The target is a 2OG-Fe(II) oxygenase family protein from Bacteriovoracales.

Target sequence: MHIIKDQELLKNGHLVKTFPMGDEVILMIKKQDYLELDRWIQEKLQKDGALFNELYQYANFNSIEHIIAKREAQTDEEGIWHCDGSRNLAFTLSLNLNPNHIEGGELFFRKKGEEQYLTFTPPQLGTLIIFCTGMNGFEHRVGKVTKGERLTFAGWCSL

Starting binder sequence: MERPRERYVYFRFTLGNLSDPDPESRSINIYIKKKITDQKDFIEAKEIAEEIAEELAEEFEEKSGEPFSVSIRFEIRSKVDID

Predicted starting complex, target first:
Amino acid sequence: MHIIKDQELLKNGHLVKTFPMGDEVILMIKKQDYLELDRWIQEKLQKDGALFNELYQYANFNSIEHIIAKREAQTDEEGIWHCDGSRNLAFTLSLNLNPNHIEGGELFFRKKGEEQYLTFTPPQLGTLIIFCTGMNGFEHRVGKVTKGERLTFAGWCSL
Amino acid sequence: MERPRERYVYFRFTLGNLSDPDPESRSINIYIKKKITDQKDFIEAKEIAEEIAEELAEEFEEKSGEPFSVSIRFEIRSKVDID
Repeated sequence: MHIIKDQELLKNGHLVKTFPMGDEVILMIKKQDYLELDRWIQEKLQKDGALFNELYQYANFNSIEHIIAKREAQTDEEGIWHCDGSRNLAFTLSLNLNPNHIEGGELFFRKKGEEQYLTFTPPQLGTLIIFCTGMNGFEHRVGKVTKGERLTFAGWCSL
Repeated sequence: MERPRERYVYFRFTLGNLSDPDPESRSINIYIKKKITDQKDFIEAKEIAEEIAEELAEEFEEKSGEPFSVSIRFEIRSKVDID
């Protein structure tokens, strides 16, 4: 019994928002300083942090698993449909500085059991996609990156 | 005062047999987990992981007589608990 607190999110399975990204973040990305990026984002996920507050309006949770993941065209592989199990909420925050240089790497999103799906091409820096997991009947996959690099901060919120 | 958080980088090596008609179904995945505290640690871990992956691919190629591809993928993983 994990409670999504927003009716639009429950209905559509997802929301798209923008999260403020300052010049310091851009510099960290250019320097490939993934540790500092993780620290910066983790600070925003602390209680009452800006990203925490953004997510907490949509679900109850007390734990956030998060990753910084990079997919490159030479080494990437096609993702499979999955639902993220028992987590209450999922999100991605784009770290792509040049999304126009990326081919593939789409987020595909659908209601479980349906063949039709929504497609999100790799979005610009700071795009925050918040979405339901299989607990509310949704699943997603990431398409293979065929050109460029996709850099994403992803997370999962649980009780 | 901020509580200490452990951070790890996970390197995933995928060794694919290039002579295999379906290399994804028969690829070898190797994971290396390394604790990191700064960018220097990350760079060192990445260099070591790349060296290991290349050495393994060469050994597999020598023993099998077939060419292998090598890919390396990483994730920085962390967790936040809210009191």

Every structure and binding outcome here comes from a prediction model, and none has been measured.

## Mutant 1

We begin with Q39R, R73N and I76Q. The binder's Gln39 hydrogen-bonds to the backbone of target Gln32, its Arg73 pairs with target Glu77 while sitting near target Arg71, and its Ile76, on the fourth strand, rests against target Asp38.

With these mutations, the complex is predicted to form less readily. No reliable docking emerges. Putting a polar group at hydrophobic position 76 may be costly, but we cannot separate the three changes.

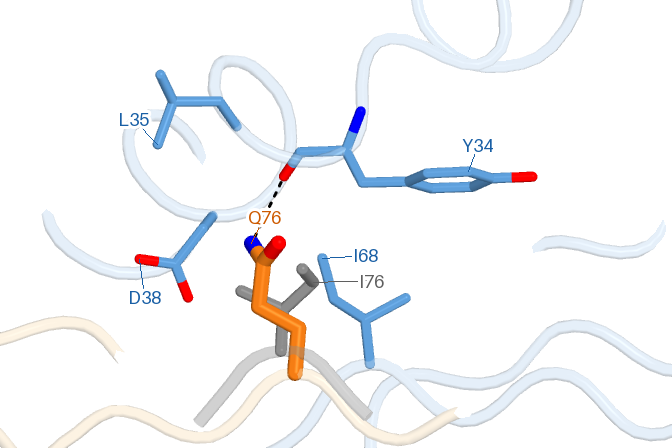
Binder I76Q near target Tyr34, Leu35, Asp38 and Ile68, with the old side chain gray, the new one orange and the target's residues blue. Here and below, any dashes link polar atoms that lie close in one sampled model; a bond that most other predictions lack is treated as absent in the text.

## Mutant 2

Next come R5L, Q39L, I72L and R77D. In the binder, Arg5 leans on target Gln42, Gln39 meets target Gln32 and Asp33, Ile72 grazes target Thr75, and Arg77 lies against target Ile67.

The predicted outcome is a less stable complex, again with no dependable placement. Perhaps the new aspartate is repelled by target Glu65, though any of the four could be responsible.

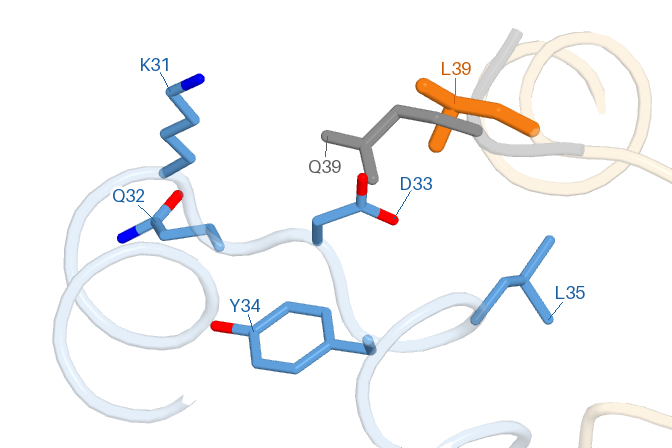
Binder Q39L beside target Gln32, Asp33 and Tyr34.

## Mutant 3

Now take G16L, R73D and K79G. Binder Gly16 has no lasting contact, Arg73 sits between opposite charges on target Arg71 and Glu77, and Lys79 lies along target Glu65, its backbone bonded to target Gln42.

It would seem that these mutations leave predicted affinity higher, and this becomes the current lead. Leu16 stays clear of the target, while Asp73 brushes target Lys70 and Arg71. Gly79 adds a backbone hydrogen bond to target His66, and binder Ser78 switches from target Asp38 to Gln42. Relief of charge repulsion at position 73 is a plausible contributor, although it is not tested alone.

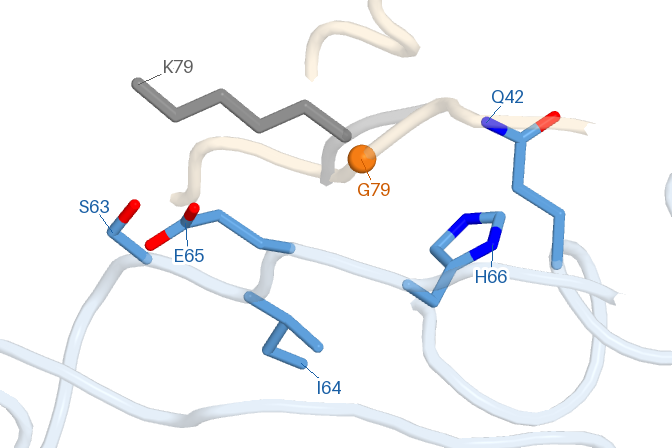
Binder K79G with target Gln42, Glu65 and His66.

## Mutant 4

Here we have P23H and S71G, in a binder loop and the fourth strand. Neither old residue holds a consistent contact.

What they do, basically, is leave predicted binding as it was, so we keep the current lead. His23 only skims target Lys144, and Gly71 skims target Thr75. Both positions appear peripheral.

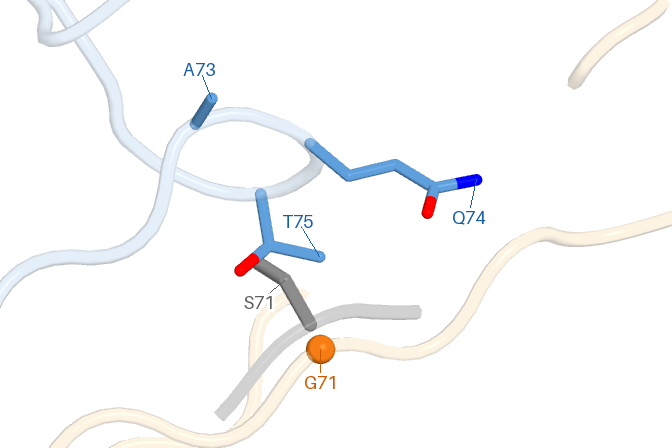
Binder S71G near target Ala73, Gln74 and Thr75.

## Mutant 5

This mutant combines R7K, L15F, D73L and F74L. Binder Arg7 forms a salt bridge with target Asp38 and a hydrogen bond with target Gln42. Leu15 has no regular partner, Asp73 lies near target Arg71, and Phe74 nestles against target Tyr34 and Lys70.

Predicted affinity shows a steep decline from the current lead, and the binder has no convincing placement. Lysine cannot reproduce arginine's spread of hydrogen bonds, and leucine lacks phenylalanine's flat ring. Either loss might matter.

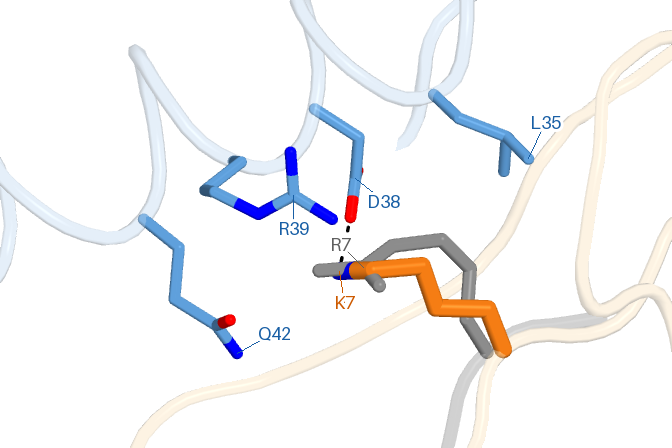
Binder R7K with target Leu35, Asp38, Arg39 and Gln42.

## Mutant 6

Consider E75Q and I76F. Binder Glu75 pairs with target Arg71 and covers Ile67 and Ala69, while binder Ile76 touches target Tyr34 and Asp38.

If the binder takes both, the complex is expected to form about as readily, and the current lead stays. Gln75 loses the salt bridge, while Phe76 spreads onto target Leu35 and Ile68. Extra packing may offset the lost charge pair, or both effects may be small.

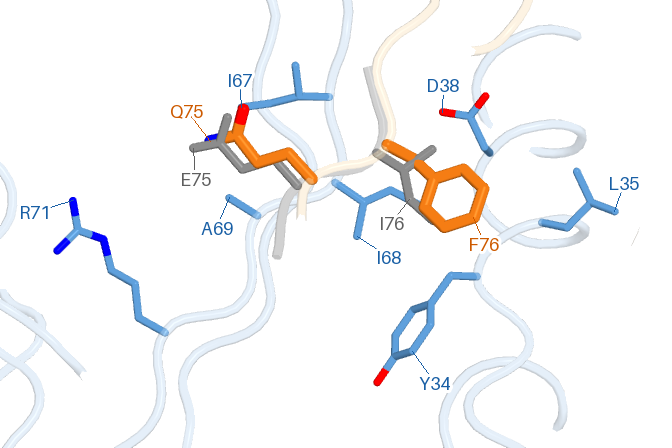
Binder I76F and E75Q with target Tyr34, Leu35, Asp38, Ile68 and Arg71.

## Mutant 7

Q39S comes on its own, in the binder's helix, where Gln39 bonds to the backbone of target Gln32 and touches Asp33.

The computed outcome is an essentially unchanged complex, and we do not carry it forward. Ser39 has only glancing contact with target Asp33, Leu35 and Glu36, so the glutamine's hydrogen bond seems dispensable.

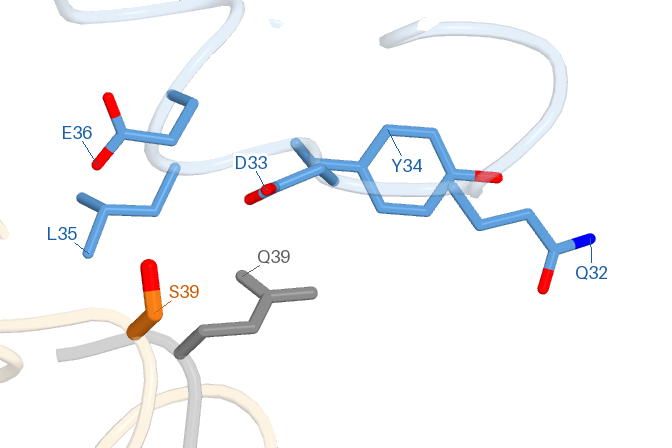
Binder Q39S near target Gln32, Asp33, Leu35 and Glu36.

## Mutant 8

Now we try G79Y. The backbone of binder Gly79 bonds to target Gln42 and His66.

This would seem to leave predicted affinity where it was, and glycine stays. Tyr79 retains the bond to Gln42 and lies against target Glu65, which also gains a salt bridge from binder Arg77. Since a large ring fits, smallness is probably not essential here.

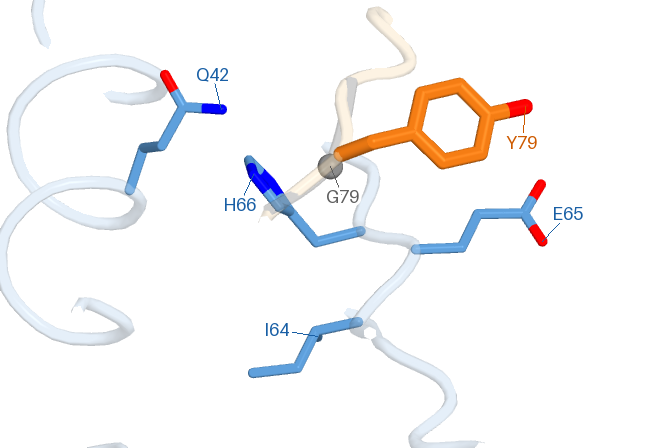
Binder G79Y with target Gln42, Glu65 and His66.

## Mutant 9

R12K sits on the binder's second strand, where Arg12 is close to another positive charge, target Arg71.

What this mutation does is boost predicted binding, making it the current lead. Lys12 forms a salt bridge with target Glu77. The charge is the same, so the likely benefit is its placement, with an attraction replacing a repulsion.

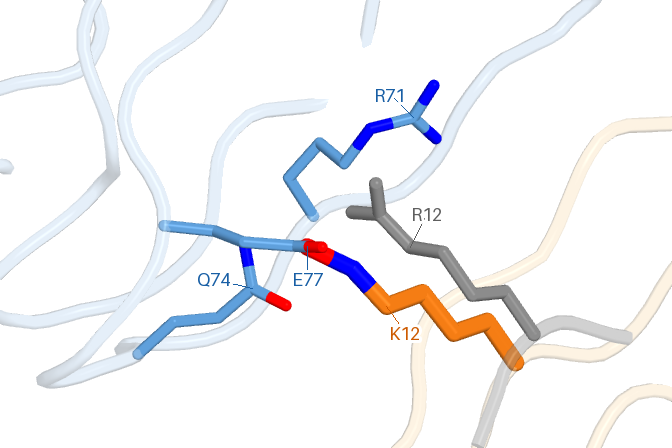
Binder R12K with target Arg71, Gln74 and Glu77.

## Mutant 10

Next are P4L, N29H, I76L and I82W. Binder Pro4 grazes target Gln42, and Asn29 grazes target Glu77. Ile76 touches target Tyr34, while Ile82 sits against target Gln46, Lys47, Phe52 and Asn62.

In predicted affinity, this improves on the current lead, so all four go forward. Leu4 settles against target Gln42 and Gln46, His29 hydrogen-bonds to target Glu77, and Leu76 touches target Tyr34 and Asp38. Trp82 gives up target Lys47 but reaches Phe61, Ser63 and Ile64 while keeping Phe52. A broad ring should suit that partly aromatic patch, though the credit belongs to the group.

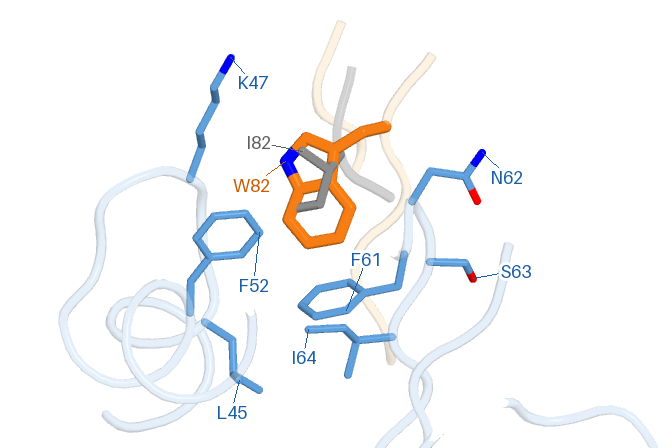
Binder I82W with target Phe52, Phe61, Asn62 and Ile64.

## Mutant 11

Here are K12L, D73G and F74L. Binder Lys12 pairs with target Glu77, Asp73 lies against target Arg71 and bonds to the backbone of Glu72, and Phe74 contacts target Tyr34 and Lys70.

With these changes, the complex is predicted to form far less readily, and no trustworthy arrangement appears. Removing two charged contacts and an aromatic ring together probably leaves this end of the interface poorly anchored.

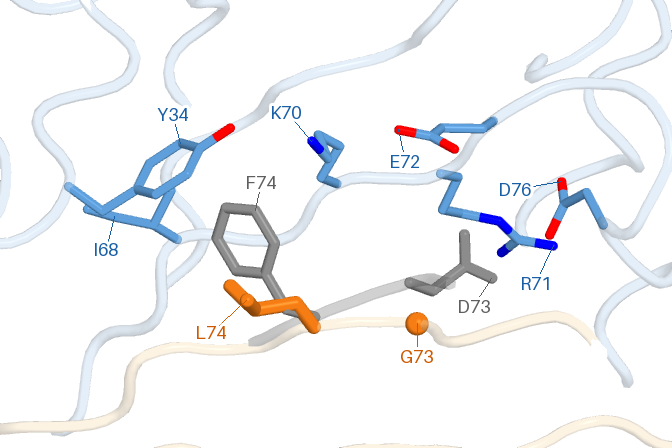
Binder F74L and D73G with target Tyr34, Lys70, Arg71 and Glu72.

## Mutant 12

R77S shortens a binder side chain that lies across target Ile67.

The predicted outcome is about the same stability, and the current lead stands. Ser77 makes only light contact with target His66 and Ile67, suggesting that neither the arginine's length nor its charge is required.

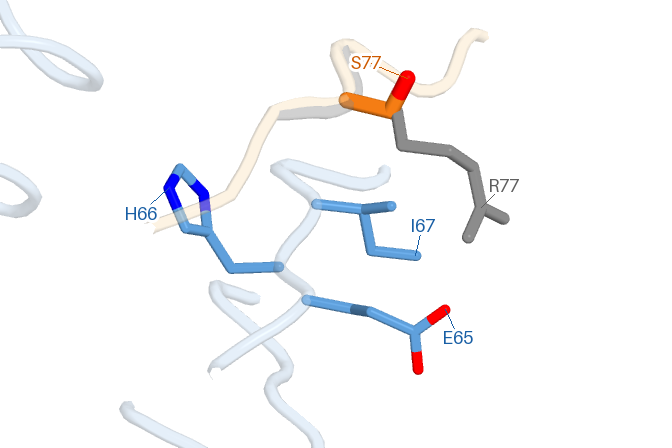
Binder R77S with target Glu65, His66 and Ile67.

## Mutant 13

We turn to T37D, S69T, E75V and G79W. The backbones of binder Thr37 and Gly79 bond to target Arg39 and Gln42, respectively. Binder Ser69 skims target Thr75, and Glu75 pairs with target Arg71.

These appear to leave predicted affinity much lower, without a credible docked structure. Earlier mutants tolerate losing the charge at 75 and adding a ring at 79, so the known contacts do not explain this result.

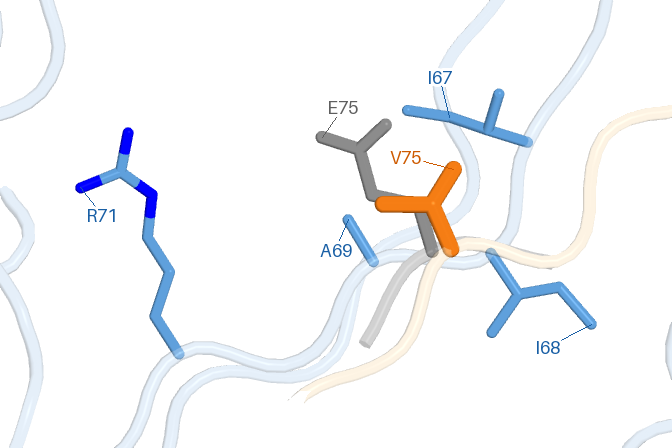
Binder E75V with target Ile67, Ala69 and Arg71.

## Mutant 14

R5I changes a binder loop residue that, in the current lead, hydrogen-bonds to target Ser63.

Basically, it reduces predicted binding. Ile5 finds no lasting partner, and binder Glu2 and Leu4 lose interactions with target Gln46. The long polar arginine may help hold the binder's N-terminal segment against the target.

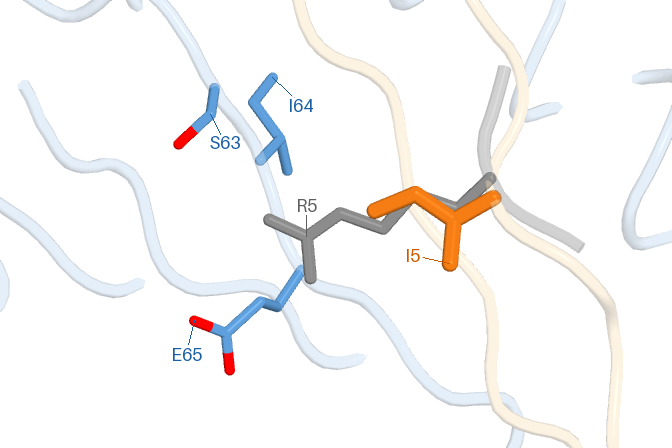
Binder R5I near target Ser63, Ile64 and Glu65.

## Mutant 15

Now come D38T and Q39S, where a binder loop meets the helix. Binder Asp38 lightly touches target Leu35 and Arg39, and Gln39 by now only brushes target Gln32, Asp33 and Leu35.

Computed affinity improves on the current lead, and we keep both. Thr38 grazes target Leu35, and Ser39 grazes target Asp33 and Leu35, so contacts offer no clear explanation. Q39S alone is neutral in an earlier background, which hints at D38T or the pairing without isolating either.

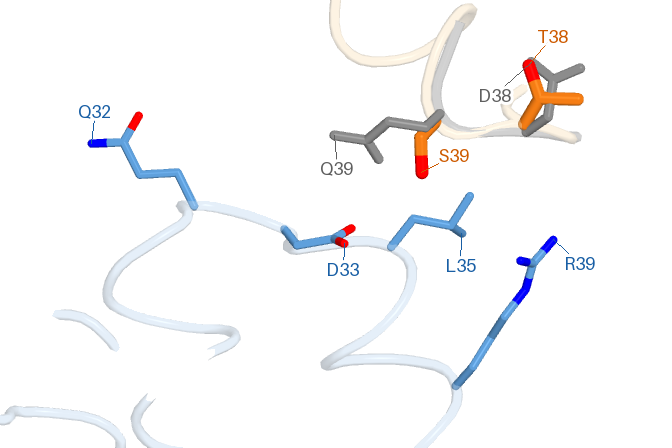
Binder Q39S and D38T near target Gln32, Asp33, Leu35 and Arg39.

## Mutant 16

D73E, F74W, L76F and V80S all fall on the binder's fourth strand. Asp73 meets target Arg71 and Glu72, Phe74 meets target Tyr34 and Lys70, Leu76 meets target Tyr34 and Asp38, and Val80 meets target Gln42.

If the binder undergoes all four, the complex is expected to form much less readily. Its placement becomes uncertain. Phenylalanine at 76 is tolerated in mutant 6, but two enlarged rings might crowd target Tyr34, and serine gives up valine's hydrophobic surface.

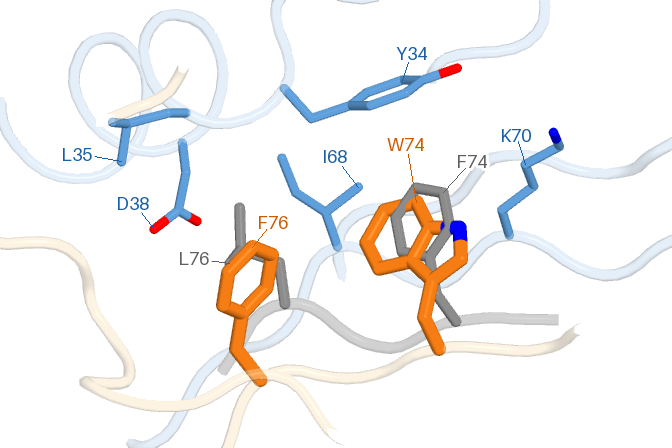
Binder L76F and F74W, laid onto the earlier design's pose, with target Tyr34, Asp38, Ile68 and Lys70.

## Mutant 17

Take E2Q, L16H, F74Y and R77S. Binder Glu2 hydrogen-bonds to target Gln46 and the backbone of Lys47, and Leu16 skims target Asp76. Phe74 lies against target Tyr34 and Lys70, and Arg77 against target Ile67.

The predicted outcome is a strongly destabilized complex with no reliable geometry. R77S is harmless alone, so suspicion falls on the others. Tyrosine's hydroxyl may fit poorly at 74: every replacement of Phe74 accompanies a large drop, though always alongside other mutations.

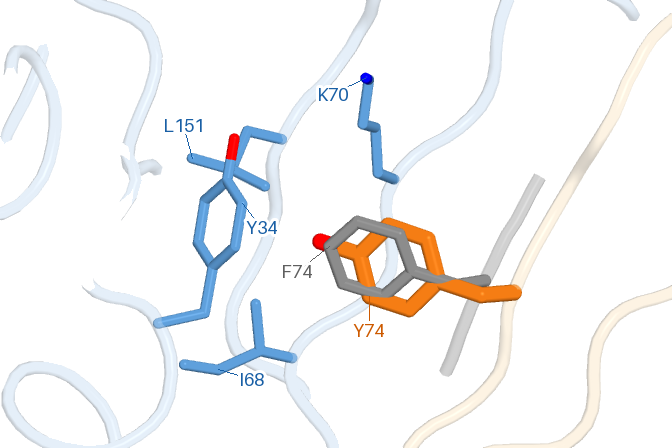
Binder F74Y, laid onto the earlier design's pose, with target Tyr34, Ile68, Lys70 and Leu151.

## What the target wants

The best design overall is mutant 15, predicted to bind far better than the start, with a confidently modelled interface. It carries P4L, R12K, G16L, N29H, D38T, Q39S, R73D, I76L, K79G and I82W.

Final binder sequence: MERLRERYVYFKFTLLNLSDPDPESRSIHIYIKKKITTSKDFIEAKEIAEEIAEELAEEFEEKSGEPFSVSIDFELRSGVDWD

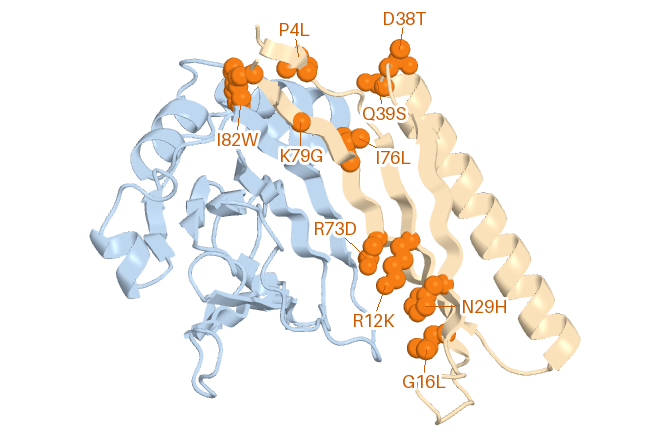
The whole final complex, with the target pale blue, the binder pale orange and the side chains that differ from the start as orange spheres.

The predictions favor a binder strand that pairs with the target's own, backbone to backbone, from binder positions 74, 76, 78, 80 and 82 to target Lys70, Ile68, His66, Ile64 and Asn62. Along it, they favor phenylalanine at 74 and a hydrophobic residue at 76 beside target Tyr34, valine at 80, and tryptophan at 82 against target Phe52 and Phe61.

Around that strand, the favored binder has aspartate at 73 and glutamate at 75 near target Arg71, lysine at 12 for target Glu77, and arginines at 7 and 5 for target Asp38 and Ser63. Binder positions 77 and 79 allow some variety.

The predictions argue against placing a positive charge close to target Arg71, putting isoleucine at binder position 5 and, more tentatively, replacing binder Phe74.